Designing a minibinder against a tail fiber assembly protein

The target is a tail fiber assembly protein from Enterobacteriaceae.

Target sequence: MLASYDGKTFTAPPESAKTPEEQAAENLAKAQSEYDHATAVSNELNEQIQDEDYDGTSEAAVREELSAWTNYRKELRAYLKAVDGSQPLPKEPQ

Starting binder sequence: SPAAKLAAILQSIATKIIKNIDDDDDADDNDDDDDDGESDDEIKKEITERTQKLIEAILAESS

Modelled complex:
Amino acid sequence: MLASYDGKTFTAPPESAKTPEEQAAENLAKAQSEYDHATAVSNELNEQIQDEDYDGTSEAAVREELSAWTNYRKELRAYLKAVDGSQPLPKEPQ
Amino acid sequence: SPAAKLAAILQSIATKIIKNIDDDDDADDNDDDDDDGESDDEIKKEITERTQKLIEAILAESS
Repeated sequence: MLASYDGKTFTAPPESAKTPEEQAAENLAKAQSEYDHATAVSNELNEQIQDEDYDGTSEAAVREELSAWTNYRKELRAYLKAVDGSQPLPKEPQ
Repeated sequence: SPAAKLAAILQSIATKIIKNIDDDDDADDNDDDDDDGESDDEIKKEITERTQKLIEAILAESS
């Protein structure tokens, strides 16, 4: 018994049986995990600023990193609220 | 089944997103809101509807 399609796209790679919808669900799951991660990172950086203890870097470096993680978290929130998953995930800051 | 598993994951994510709207609703978020002025209730409803559509698509693919 061959799986029959409605004939829309036959050029899809026959790999691991992941549909676009399944890929979207996985992307949304990753985005949620990254949102939680970005929250933890941002909280740590805020603590460093409050304590004036920059963990071997500088105040300027910590503030720049916090800004990047805050923006990343905002992008993830928008990604999750759109419930689309077909688009690329936001890039994690370095 | 894999499809049912993904559907459960999506339901869990939607619940978390909706809770985050209430919790993260941004005592300190930007106030640049050019989203047609949608209320939180409309945003939550949209999330629920989009999540349900995606779940239905996943389940339809597995039938």

All structures and changes in binding described here are computed predictions, untested by experiment.

The first step puts aspartate in place of Ile21 and tryptophan in place of Asp29 in the binder. Predicted binding is essentially unchanged. Position 21 trades packing against target Lys81 for a salt bridge to it, while loop position 29 makes no lasting contact either way. The starting design remains the parent, the best design so far, on which the next step builds.

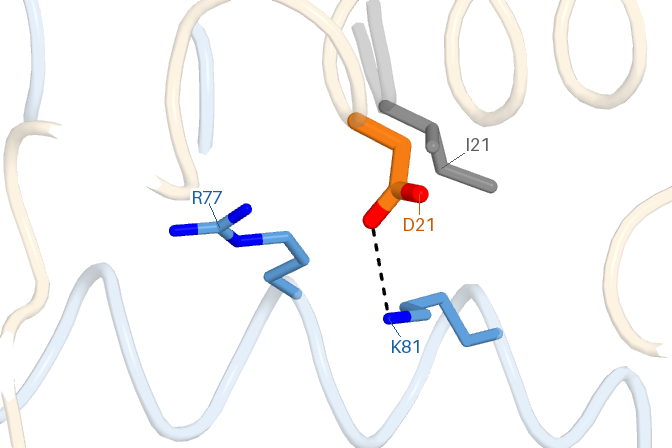
Aspartate in place of Ile21, with the old side chain gray, the new one orange, and target Arg77 and Lys81 blue. These views use one predicted model apiece and draw its polar contacts as dashes; the description keeps to bonds found in a majority of the models.

The second step tries tryptophan in place of Leu10 and lysine in place of Ile47. The modelled interaction gets much weaker. In the parent, Leu10 rests on target Ala25, and Ile47 on target Lys81 and Val83, but the variant cannot be placed reliably. Crowding at position 10 or charge repulsion at 47 could be responsible, and neither substitution is kept.

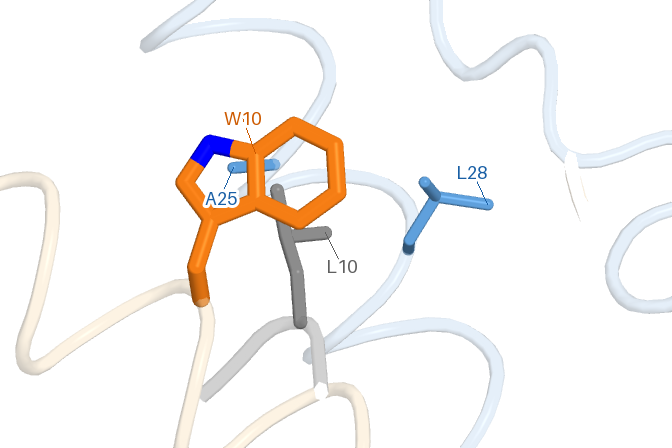
Tryptophan in place of Leu10, superimposed on the parent's pose, with target Ala25 and Leu28.

Glutamate in place of Lys5, with arginine in place of Glu46, is expected to enhance affinity. Neither original residue holds a steady contact, and of the new ones only Arg46 grazes the target, at Lys81. The contacts do not explain the gain, but this variant becomes the parent.

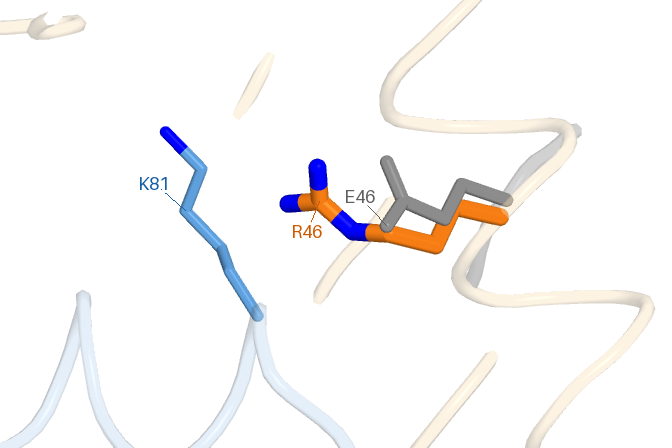
Arginine in place of Glu46, with target Lys81.

With valine in place of Arg50 and phenylalanine in place of Thr51, the modelled interface deteriorates sharply. Val50 still meets target Val83 but cannot supply arginine's hydrogen bond to the backbone of target Ala82. Phe51 reaches target Leu28, and the binder shifts, with Ile13, Ile47 and Ile58 losing old contacts as others form. The missing bond or the bulky ring may be the cause. The parent stays.

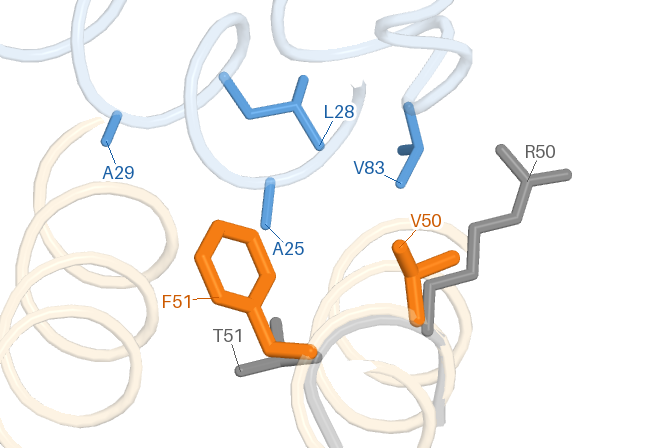
Valine in place of Arg50 and phenylalanine in place of Thr51, with the parent overlaid on the new pose beside target Leu28 and Val83.

Next come glutamine in place of Asp24 and glutamine in place of Leu54. Predicted binding is weaker. Position 24 loses its salt bridge to target Arg77, although binder Asp29 picks one up. Position 54 exchanges packing on target Glu21 and Ala24 for hydrogen bonds to the target backbone at Val83 and Asp84, which may not repay the cost of removing an amide from water. Both substitutions are dropped.

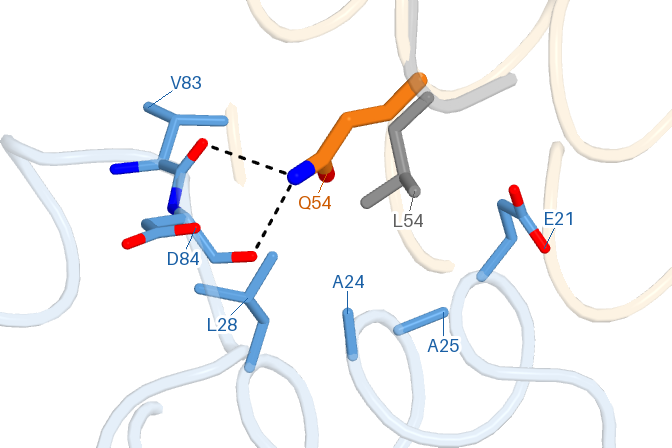
Glutamine in place of Leu54, with target Glu21, Ala24, Val83 and Asp84.

The sixth step pairs aspartate in place of Asn20 with, again, glutamine in place of Asp24. The modelled interaction gets stronger. Asn20 only brushes target Tyr35, whereas Asp20 takes over the salt bridge to target Arg77, and binder Leu10 gains contact with target Leu28. The negative charge may simply be better placed a helical turn earlier. Both substitutions pass into the parent.

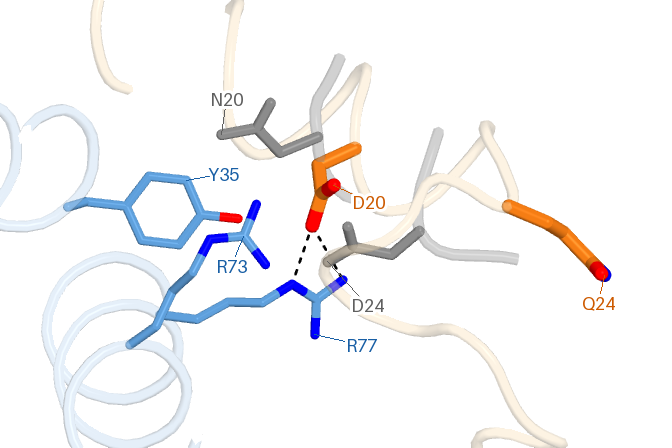
Aspartate in place of Asn20 and glutamine in place of Asp24, with target Tyr35, Arg73 and Arg77.

Tryptophan in place of Ile43, together with glutamine in place of Glu61, is expected to reduce affinity greatly. Yet Trp43 gains packing on target Lys81, and Gln61 removes a negative charge near target Glu21 and Glu22 while hydrogen bonding to target Thr19 and Glu21. These seemingly favorable contacts leave the loss unexplained, and the pair is discarded.

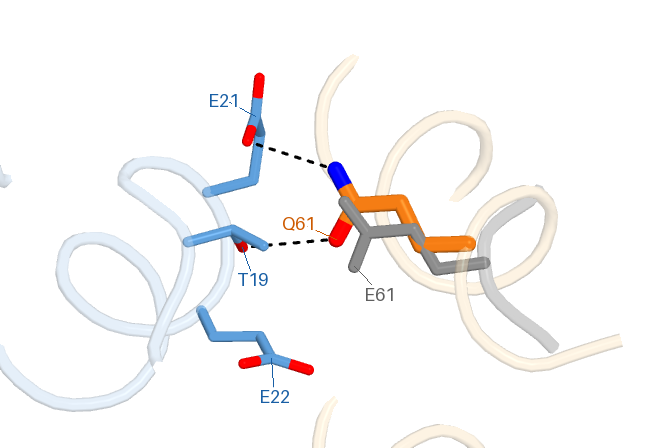
Glutamine in place of Glu61, with target Thr19, Glu21 and Glu22.

The eighth step puts serine in place of Leu6 and leucine in place of Ile13, both in the first helix. The modelled interface deteriorates. Leu6 lies against target Glu22 and Ala25, but the small, polar serine scarcely reaches the alanine. Leu13 adds contact with target Ala29, while Leu10 loses target Leu28. Lost nonpolar packing is a plausible cause, and the parent is retained.

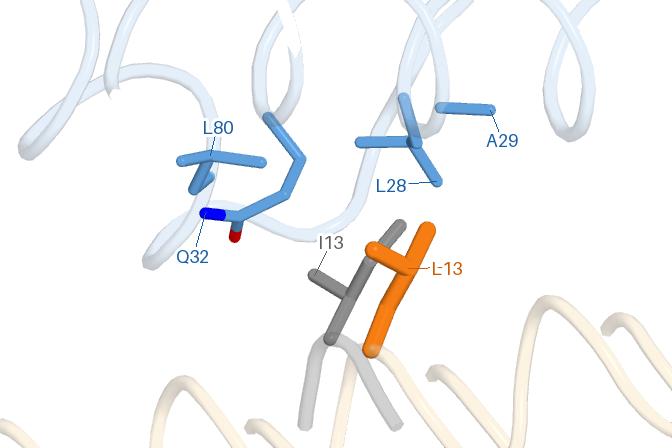
Leucine in place of Ile13, with target Leu28, Ala29 and Gln32.

With tryptophan in place of Ile17 and histidine in place of Glu61, predicted binding is stronger. Where Ile17 meets only target Lys81, the broad indole also covers target Tyr35, Arg77 and Leu80 and hydrogen bonds to target Gln32. His61 stays against target Thr19, giving up a hydrogen bond but removing an acid near the target's glutamates. Binder Arg46 also gains a hydrogen bond to the backbone of target Lys81. Either substitution may contribute, and both join the parent.

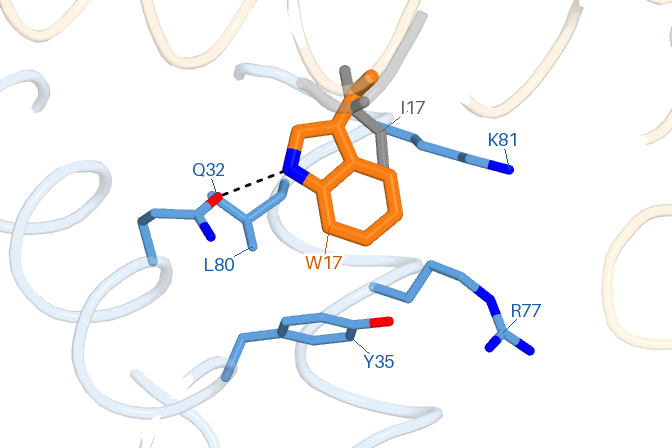
Tryptophan in place of Ile17, with target Gln32, Tyr35, Arg77, Leu80 and Lys81.

The tenth step introduces glutamate in place of both Trp17 and Asp20. The modelled interaction becomes far weaker. Both glutamates form salt bridges with target Arg77, but the parent's bridge from Asp20 to target Lys81 disappears, along with the indole's hydrogen bond and much of its packing. Charge pairing seems a poor replacement for the ring, and the parent stands.

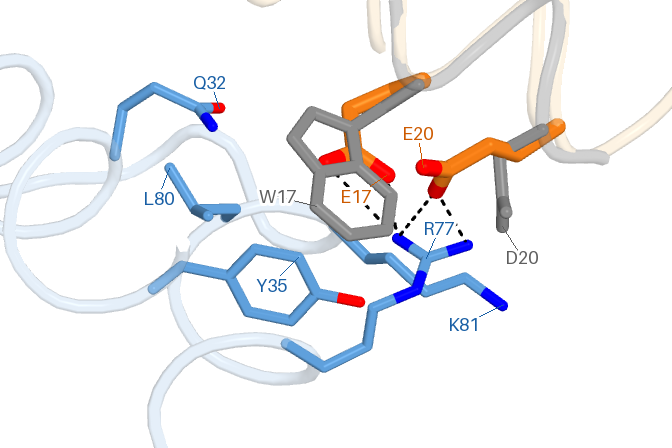
Glutamate in place of Trp17 and Asp20, with target Gln32, Tyr35, Arg77, Leu80 and Lys81.

Glutamine in place of Leu10 and histidine in place of Leu54 make predicted binding much weaker. Gln10 hydrogen bonds to the backbone of target Ala25 but loses target Leu28. His54 only skims the surface, whereas Leu54 sits against target Glu21. As in earlier steps, leucine appears to fit these positions better than polar or aromatic alternatives, and both leucines stay.

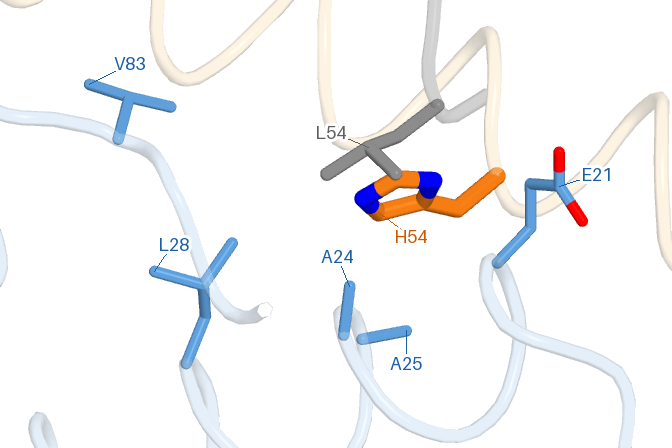
Histidine in place of Leu54, with target Glu21, Ala24 and Leu28.

The twelfth step, methionine in place of Ile43 and leucine in place of Ile47, is expected to reduce affinity. Met43 settles against target Lys81, while Leu47 loses that residue and keeps only target Val83. Since leucine and isoleucine are isomers, shape may matter at position 47, although its effect is not isolated. The parent is unchanged.

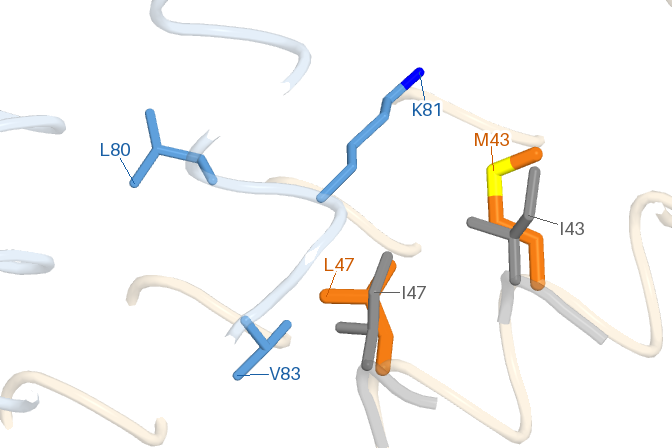
Leucine in place of Ile47 and methionine in place of Ile43, with target Leu80, Lys81 and Val83.

With phenylalanine in place of Leu6 and valine in place of Ile47, the modelled interface deteriorates. Phe6 keeps target Ala25 and Glu26 and adds target Glu22, while Val47 retains isoleucine's partners. The contacts offer no clear reason for the decline, and the variant is set aside.

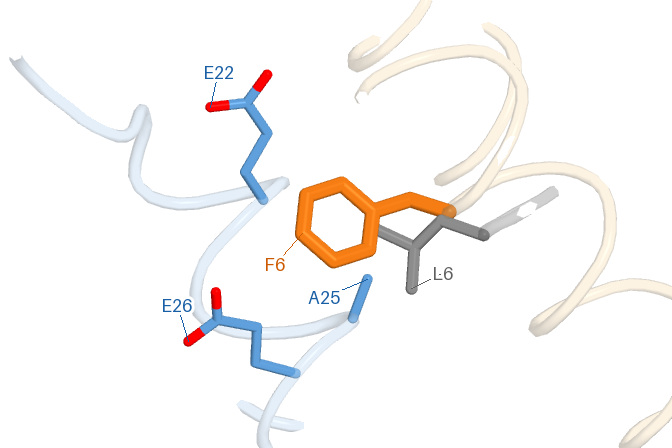
Phenylalanine in place of Leu6, with target Glu22, Ala25 and Glu26.

Phenylalanine in place of Lys16 and arginine in place of His61 leave predicted binding about the same. Position 16 moves its contact from target Gln32 to target Tyr35, and Arg61 rests on target Thr19 as histidine does. These positions may be tolerant, or the effects may cancel. Neither substitution is adopted.

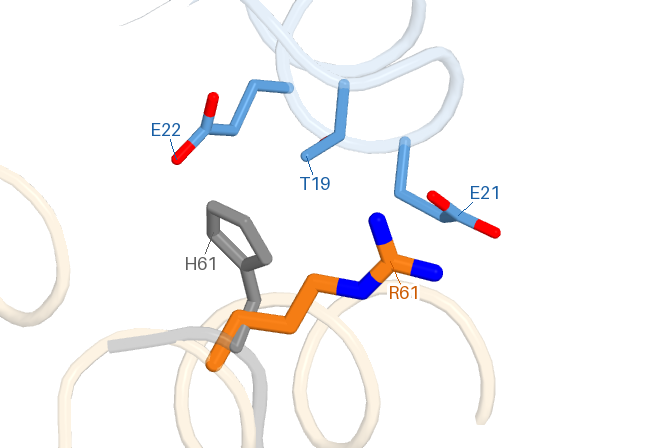
Arginine in place of His61, with target Thr19, Glu21 and Glu22.

The fifteenth step puts threonine in place of Leu6 and proline in place of Arg46. The modelled interaction gets much weaker. Thr6 hardly reaches target Ala25, and Pro46 loses arginine's contacts with target Lys81 and Ala82. Binder Trp17 also parts from target Lys81. Proline, lacking a backbone amide hydrogen, may additionally disturb the second helix. The parent is kept.

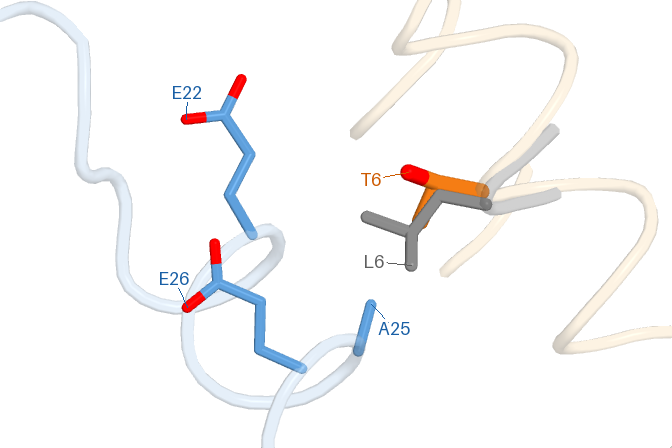
Threonine in place of Leu6, with target Glu22, Ala25 and Glu26.

Leucine in place of Arg46, with serine in place of His61, is expected to reduce affinity. Leucine suits a helix, but its side chain cannot hydrogen bond to the backbone of target Lys81, and the short serine makes only glancing contact with target Thr19. Either loss could matter, and neither substitution is carried forward.

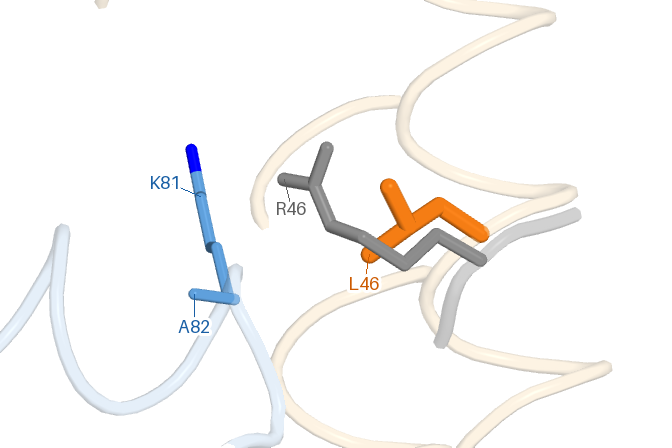
Leucine in place of Arg46, with target Lys81 and Ala82.

The best design is therefore the product of the ninth step, carrying Glu5, Trp17, Asp20, Gln24, Arg46 and His61. Its predicted binding is much stronger than that of the starting design, and its interface is modelled with confidence.

Final binder sequence: SPAAELAAILQSIATKWIKDIDDQDDADDNDDDDDDGESDDEIKKRITERTQKLIEAILAHSS

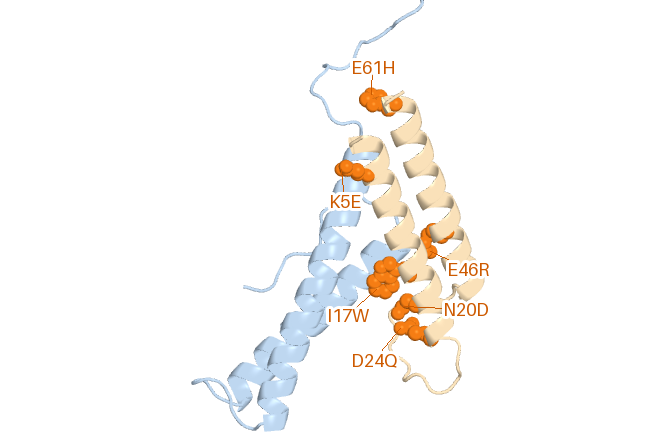
The final complex, with the target pale blue, the binder pale orange, and side chains that differ from the start as orange spheres.

Because substitutions come in pairs, preferences at single positions are inferences. On the binder's first helix, the predictions favor leucines at 6 and 10 against target Ala25 and its neighbors, and tryptophan at 17 among target Gln32, Tyr35, Arg77, Leu80 and Lys81. Beside it they favor aspartate at 20, within reach of target Arg77 or Lys81.

On the second helix, they favor arginines at 46 and 50 to hydrogen bond with the target backbone at Lys81 and Ala82, isoleucine at 47 against target Lys81 and Val83, and leucine at 54 against target Glu21. Histidine, or perhaps arginine, suits position 61 beside target Thr19. The predictions disfavor polar or aromatic replacements for the interface leucines, an acid at 17, proline at 46, and exchanging close nonpolar packing for extra polar bonds.